Mutations in a minibinder against a Bursaphelenchus transthyretin-like protein

The target is a transthyretin-like family protein from Bursaphelenchus, possibly a single domain of it.

Target sequence: MFVSSQKEQTVGITGRFYCGKDPFPNASVSLVNKNKIGMYDTLDTVKSTENGTFEVKGTINSVFGMDAKVNVAHDCDRQLPCQRTFFFFVPSKYVTRSGDVDRWFELGDLNLEVI

Starting binder sequence: MTYQQVIQLFIKNGIFSNGKDIDFDKMSDKELEELAKKVDDPKEALKVVKAEKKADKEYDKKRQ

Predicted starting complex, target first:
Amino acid sequence: MFVSSQKEQTVGITGRFYCGKDPFPNASVSLVNKNKIGMYDTLDTVKSTENGTFEVKGTINSVFGMDAKVNVAHDCDRQLPCQRTFFFFVPSKYVTRSGDVDRWFELGDLNLEVI
Amino acid sequence: MTYQQVIQLFIKNGIFSNGKDIDFDKMSDKELEELAKKVDDPKEALKVVKAEKKADKEYDKKRQ
């Protein structure tokens, strides 16, 4: 029970997107975890707010350490229907062994215009 | 420079291109050095990534 009942692991990420000088809404932010077999499971997907902010949070229940990655899709300054994507990894120190976020990963302000 | 600023710099320079999986925890120092050369201030970026990687390993040990 003790060994097998572990183990909630939670990560939370915040940030704010701009497109040039303006806050950028509706960028899609997906938090995923790479499971043991090498496939990504989506934990949460959100869209940036009208003020450009986002907050994405996810929890897994696994004896294996969380391997968190954030994917972003947006069409800042793009001729329709094109979208651009990028991603980044979240260091393990931001992973909390509980159902709550202890330490948020703050991406900061990011201008999508050049991405 | 903060780790978050280095991450933004890597994003800006296309280092995290879609379809290429990069995991700092599994990269050697040499691989990190080659990655850092792709940004405007490679020495500073490398210093920050190495410090974060070391901090992550120490955190993981305490968490066992």
């Amino acid at each position: 029970m003790f060994v097998s009942s572990q183990k909630e692991q939670t990560v939370g990420i915040t940030g704010r997107f701009y497109c040039g000088k303006d806050p950028f809404p509706n960028a899609s932010v997906s938090l995923v975890n790479k499971n043991k077999i090498g496939m990504y499971d989506t934990l949460d997907t959100v869209k940036s707010t009208e003020n450009g902010t986002f907050e994405v949070k996810g929890t897994i229940n696994s004896v294996f350490g969380m391997d968190a990655k954030v994917n972003v899709a947006h069409d800042c300054d793009r001729q329709l229907p094109c979208q651009r994507t990028f991603f980044f990894f979240v260091p393990s120190k931001y992973v909390t062994r509980s159902g709550d976020v202890d330490r948020w990963f703050e991406l900061g302000d990011l201008n999508l215009e050049v991405i | 420079m903060t780790y978050q600023q280095v991450i933004q710099l890597f994003i800006k320079n296309g280092i995290f291109s879609n379809g290429k999986d990069i995991d700092f925890d599994k990269m050697s120092d040499k691989e990190l050095e080659e990655l850092a050369k792709k940004v405007d201030d490679p020495k500073e970026a490398l210093k920050v990534v190495k410090a974060e990687k070391k901090a992550d390993k120490e955190y993981d040990k305490k968490r066992q």

All structures and changes in binding described here are computational predictions, and none has been checked by experiment.

Round 1. K12Q, in the binder's first helix, leaves predicted binding essentially unchanged. Lys12 only grazes target Val114 and Ile115, whereas Gln12 rests against target Leu110 and Val114. The extra contact brings no clear benefit, suggesting that this position is peripheral. The starting design remains the parent.

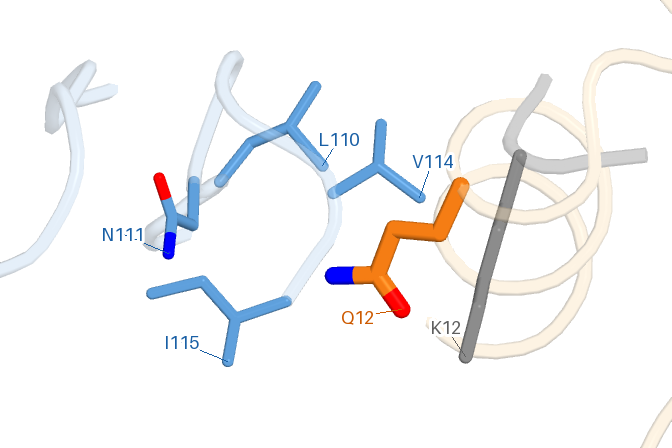
K12Q near target Leu110, Val114 and Ile115, with the old side chain in gray, the new one in orange and target residues in blue. Each close-up shows one of several predicted models, with close polar atoms joined by dashes; the description keeps to bonds found in a majority of the models.

Round 2. With Y3F, in the first helix, the modelled interface improves greatly. Both rings lie against target Pro91 and Phe105, a nonpolar patch that may accept phenylalanine more readily because it has no hydroxyl to desolvate. Elsewhere, binder Asp21 gains contact with target Phe89, binder Lys26 forms a salt bridge with target Asp67, and binder Asp56 hydrogen-bonds to the backbone of target Lys93. This variant becomes the parent.

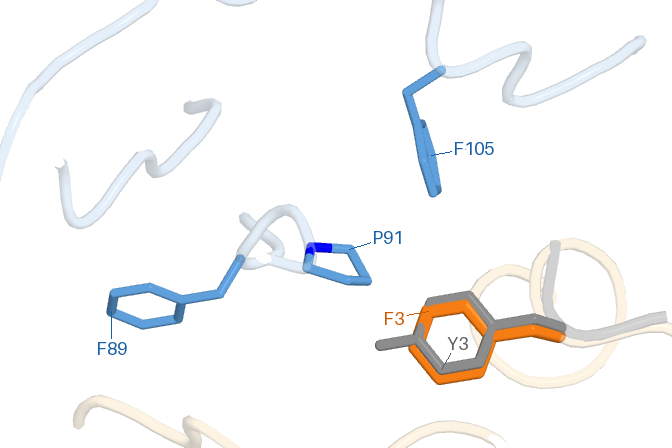
Y3F with target Phe89, Pro91 and Phe105.

Round 3. D21W in the binder's loop and Y59E in its third helix are together predicted to impair binding severely. In the parent, Asp21 forms salt bridges with target Lys34 and Lys69, hydrogen-bonds to target Tyr40 and touches target Phe89, while binder Tyr59 lies against target Lys93. The variant cannot be placed reliably on the target. A bulky, neutral tryptophan probably suits the lysine pair poorly, but the two mutations cannot be judged separately. Neither is kept.

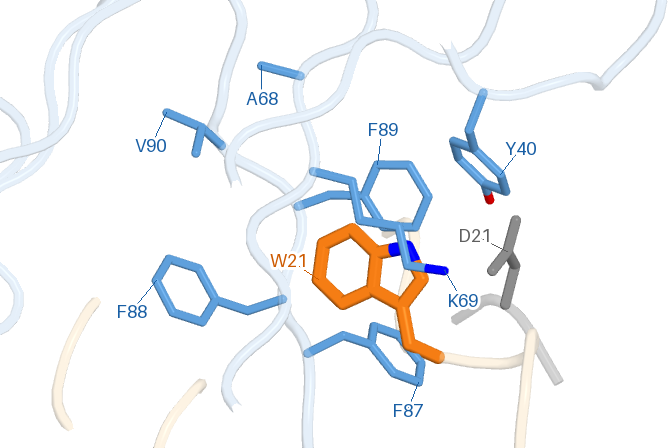
D21W, overlaid on the parent's pose, with target Tyr40, Lys69, Phe87 and Phe89.

Round 4. Q4N, in the first helix, strongly reduces predicted binding. Gln4 hydrogen-bonds to target Tyr94 and lies against target Phe105 and Leu107. Asn4 retains only the Phe105 contact and bonds instead to the backbone of target Glu106. The amide is preserved, so the likely problem is reach, since asparagine is one methylene shorter. Gln4 stays.

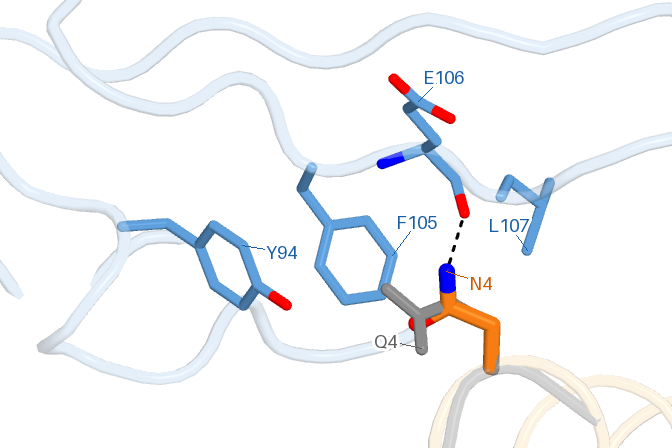
Q4N with target Tyr94, Phe105, Glu106 and Leu107.

Round 5. The variant carrying Q4E and D21G underperforms badly in silico. Binder Glu4 keeps the hydrogen bond to target Tyr94 but exchanges contact with target Leu107 for the similarly charged Glu106. Binder Gly21 gives up both salt bridges and the Tyr40 bond, and merely brushes target Phe87. The pose shifts: binder Gly19 and Ile22 pair with the backbone of target Thr85 and Phe87, while binder Phe16 loses its hold on Phe87 and binder Ile7 leaves target Phe88. Either mutation could be responsible, and the parent is retained.

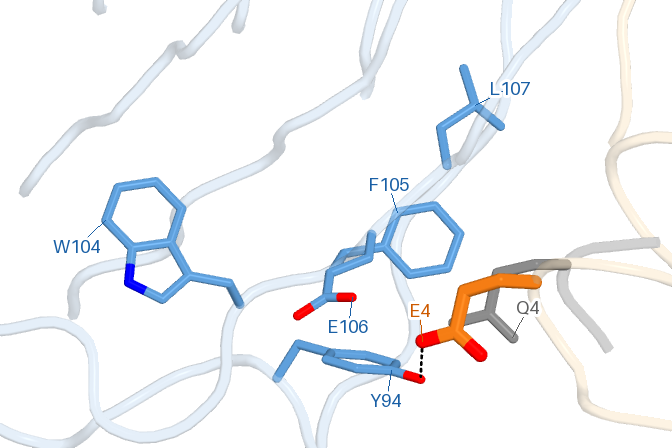
Q4E with target Tyr94, Phe105, Glu106 and Leu107.

Round 6. Combining F16D in the loop with D56I in the third helix is predicted to be very harmful. Binder Phe16 covers target Phe87 and Phe88 and makes a backbone-to-backbone hydrogen bond with Phe87. Asp16 still touches and bonds to Phe87, but loses Phe88 and brings charge to an aromatic surface. Binder Ile56 touches target Pro91 but cannot reproduce the hydrogen bonds from Asp56 to target Ser92 and Lys93. Both changes are plausible liabilities, and both are discarded.

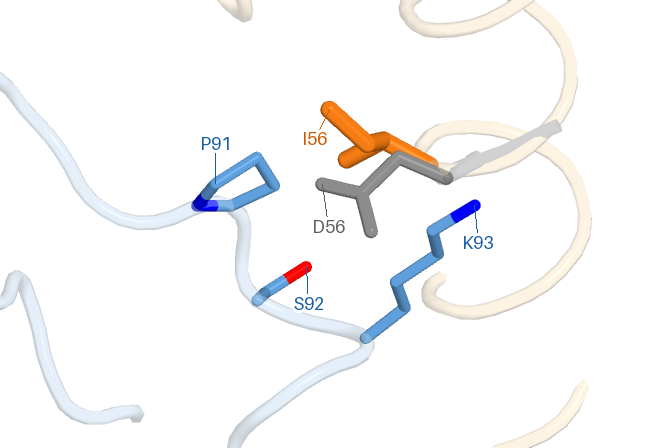
D56I with target Pro91, Ser92 and Lys93.

Round 7. D56M alone causes the modelled interface to deteriorate sharply. Met56 lies against target Pro91 and Lys93, but the hydrogen bonds to the Ser92 side chain and the backbone of Ser92 and Lys93 disappear. These target residues begin a short helix, where exposed backbone NH groups typically favor a carboxylate partner. Losing such a partner would fit the results with both methionine and isoleucine. Asp56 is retained.

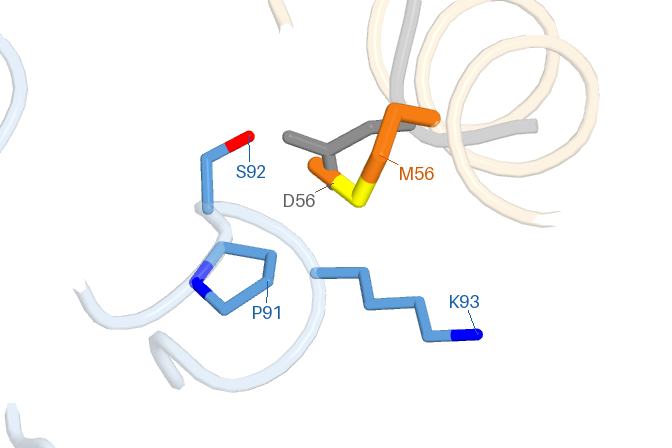
D56M with target Pro91, Ser92 and Lys93.

Round 8. Predicted binding falls steeply with Q8F, in the first helix. Gln8 hydrogen-bonds to the backbone of target Leu107 and Asp109 and rests on target Leu110. With phenylalanine, no dependable pose emerges. Although leucines flank this site, its backbone groups appear to need a polar partner, and the ring may also be too large. The mutation is dropped.

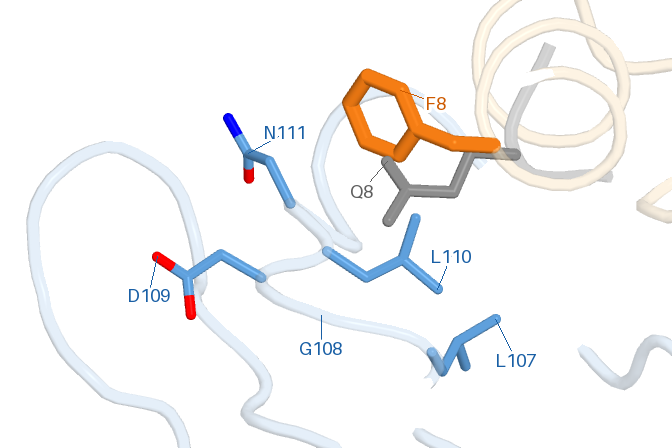
Q8F with the target segment from Leu107 to Asn111.

Round 9. S17I, in the loop, is predicted to impair binding substantially. Ser17 hydrogen-bonds to the backbone of target Thr85, whereas Ile17 contacts target Ile115. Nearby, binder Asp21 loses its salt bridge to target Lys69, and binder Asp21 and Asp23 both leave target Phe89. The branched side chain may displace the loop, costing more than the new contact supplies. The parent keeps Ser17.

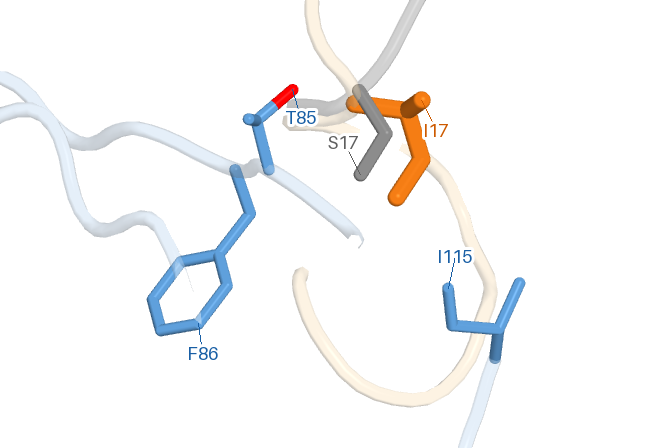
S17I with target Thr85, Phe86 and Ile115.

Round 10. D21N, in the loop, greatly reduces predicted binding. Despite its similar shape, Asn21 maintains none of the contacts that Asp21 makes with target Lys34, Lys69, Tyr40 and Phe89. The salt bridge between binder Lys26 and target Asp67 also goes. This points to negative charge as the key property at position 21, consistent with the tryptophan and glycine variants. Asp21 stays.

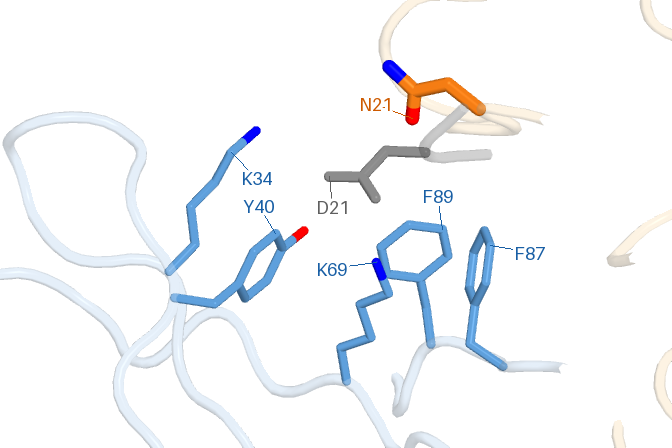
D21N with target Lys34, Tyr40, Lys69 and Phe89.

Round 11. I11D, in the first helix, is predicted to be highly harmful. Ile11 sits among target Phe86, Leu110 and Ile115, and the aspartate variant has no reliable bound arrangement. Burying a carboxylate among these nonpolar side chains would be costly, which is the likely explanation. The parent is unchanged.

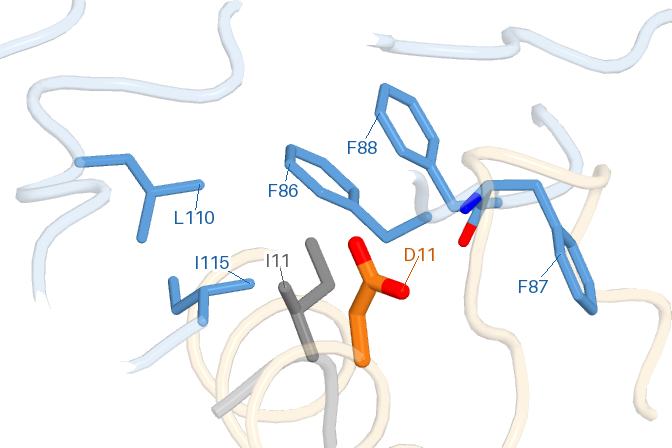
I11D, overlaid on the parent's pose, with target Phe86, Phe88, Leu110 and Ile115.

Round 12. With K20Q and D23N, both in the loop, predicted binding is improved. Binder position 20 only skims target Phe87, before and after. Binder Asp23 sits close to the like charge of target Asp67, whereas Asn23 hydrogen-bonds to it and keeps the contact with target Phe89. Replacing repulsion with a hydrogen bond is an attractive explanation, although neither mutation is tested alone. Both pass into the new parent.

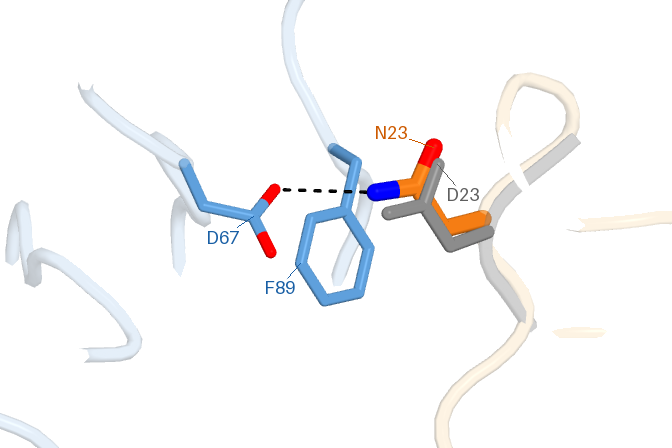
D23N with target Asp67 and Phe89.

Round 13. The modelled interface deteriorates markedly with D21T. Thr21 touches target Phe89 but makes no bonds to target Lys34, Lys69 or Tyr40. Binder Phe16 also loses its backbone bond to target Phe87, and binder Ile22 its contact with that residue. As with asparagine, polarity without charge seems insufficient to anchor the loop. The mutation is not adopted.

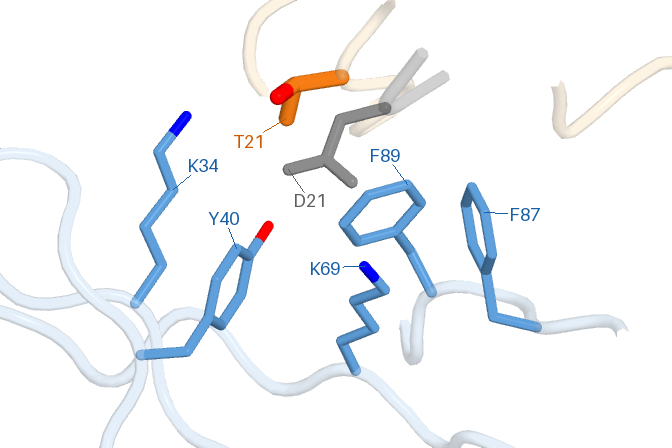
D21T with target Lys34, Tyr40, Lys69 and Phe89.

Round 14. F16Y in the loop, paired with Q64D at the binder's C-terminus, underperforms the parent by a wide margin in silico. Tyr16 still covers target Phe87 and Phe88, but the backbone bond to Phe87 is lost, as is the contact between binder Ile22 and Phe87. Binder position 64 goes from no stable contact to a glancing one with target Arg97. The added hydroxyl may unsettle the loop, though a contribution from Q64D cannot be excluded. Neither is carried forward.

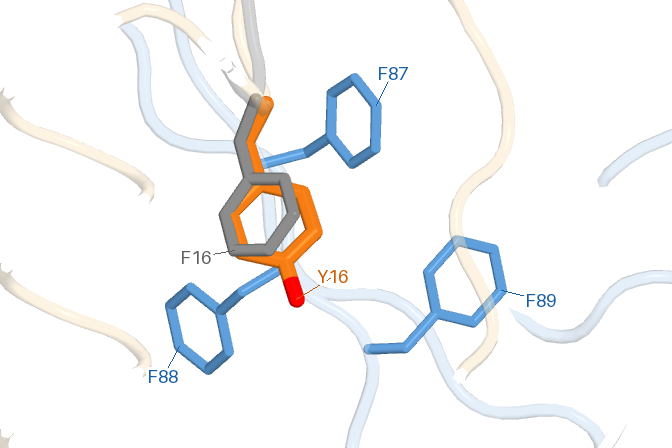
F16Y with target Phe87, Phe88 and Phe89.

Round 15. Q4P in the first helix and E52D in the third are jointly predicted to impair binding heavily. Binder Pro4 contacts target Phe105, Glu106 and Leu107 but has no bond to target Tyr94, and proline may strain the helix. Binder Asp52 preserves the salt bridge with target Lys93 but lacks the longer glutamate's packing against Pro91 and Lys93. The loop's hold on target Phe87 also loosens. The loss cannot be assigned to either mutation, and the parent stands.

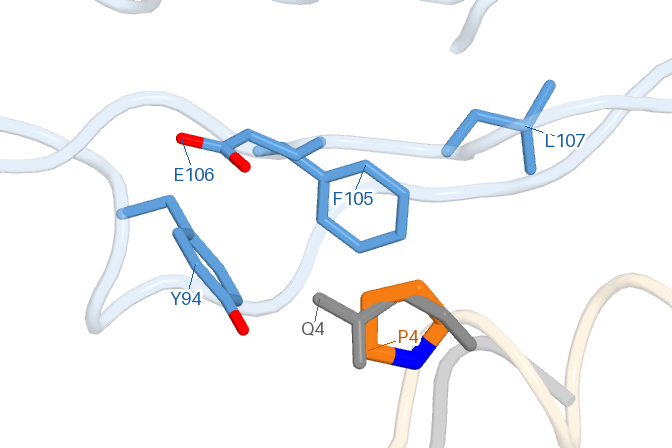
Q4P with target Tyr94, Phe105, Glu106 and Leu107.

Round 16. R63Q, at the end of the third helix, is predicted to be helpful. Arg63 has no persistent target contact in the parent, although in the starting design it lies near the similarly charged target Arg97. Gln63 settles against Arg97, presumably because a neutral side chain can approach without repulsion. Binder Asp25 also gains a hydrogen bond to the backbone of target Ser92, while binder Asp56 loses its packing against that residue. The variant becomes the parent.

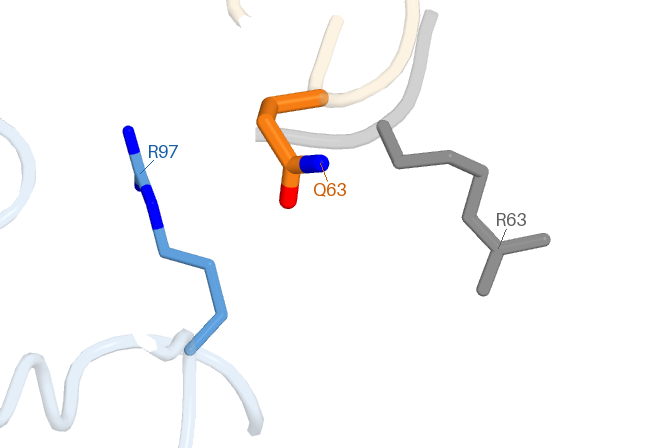
R63Q with target Arg97.

Round 17. A55R, in the third helix, reduces predicted binding considerably. Ala55 makes only marginal contact with target Lys93, and Arg55 places a positive charge beside it. Further away, the binder's loop loses bonds to target Thr85 and Lys69 and a contact with Phe87. Repulsion, perhaps with added bulk, may be nudging the whole binder. Ala55 is kept.

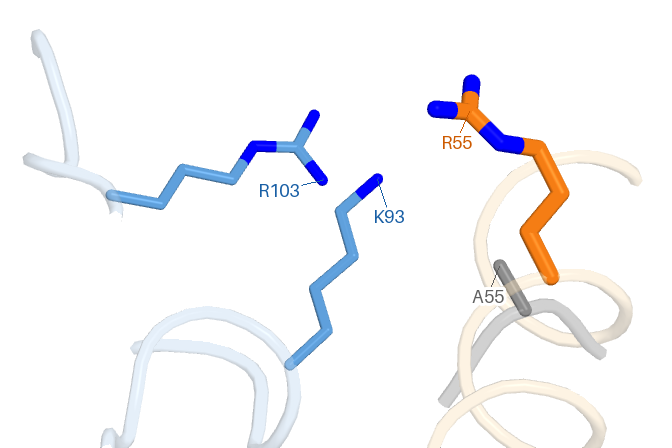
A55R with target Lys93 and Arg103.

Round 18. F3M, in the first helix, is predicted to be harmless, with no clear gain. Phe3 lies against target Pro91 and Phe105, whereas Met3 scarcely reaches Pro91. Binder Ile7 and Ile11 pick up contacts with target Phe105 and Leu110, respectively, which may compensate, while binder Ser17 loses its bond to target Thr85. A ring thus seems dispensable here, and the earlier gain may owe more to removing the tyrosine hydroxyl. The parent keeps Phe3.

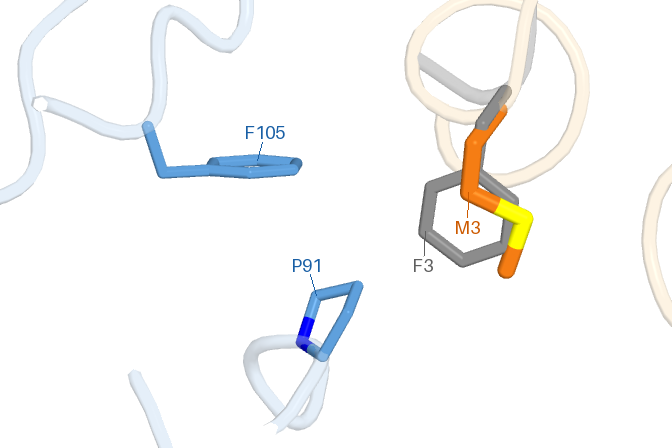
F3M with target Pro91 and Phe105.

The best design overall is the variant from round 16, carrying Y3F, K20Q, D23N and R63Q. It far outperforms the starting design in silico, and its interface is modelled with confidence.

Final binder sequence: MTFQQVIQLFIKNGIFSNGQDINFDKMSDKELEELAKKVDDPKEALKVVKAEKKADKEYDKKQQ

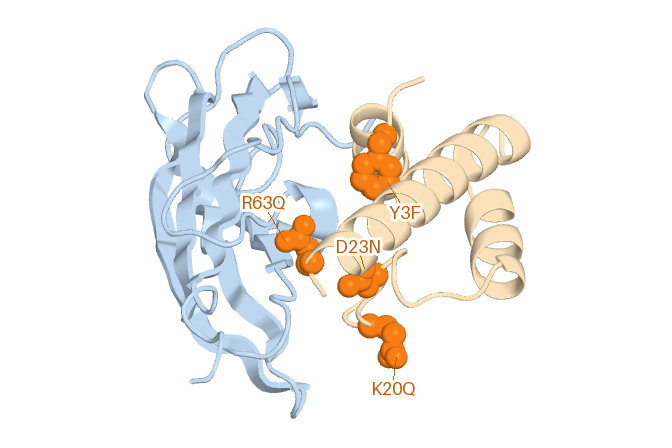
The final complex, with the target in pale blue, the binder in pale orange and the side chains that differ from the start as orange spheres.

The predictions favor nonpolar binder side chains over the target's hydrophobic surface: phenylalanine or methionine at position 3 near Pro91, isoleucines at 7 and 11 against Phe88 and Phe86, and phenylalanine at 16 against Phe87 and Phe88. Glutamine is preferred at binder position 4, where it spans target Phe105 and Leu107, although its Tyr94 bond is absent from the final model.

The favored polar anchors on the binder are Gln8 for the backbone of target Leu107 and Asp109, Ser17 for the backbone of target Thr85, Asp21 for target Lys34, Lys69 and Tyr40, and Asp56 for the start of the target helix at Ser92 and Lys93. Binder Glu52, Tyr59 and Asp60 also engage that helix, but are not tested individually. Neutral amides appear to suit binder positions 23 and 63, opposite target Asp67 and Arg97. The predictions argue against removing the charge at position 21, burying a charge at 11, shortening the side chain at 4, replacing the hydrogen-bonding groups at 8, 17 or 56 with hydrophobic ones, and placing like charges beside target Asp67, Lys93 or Arg97.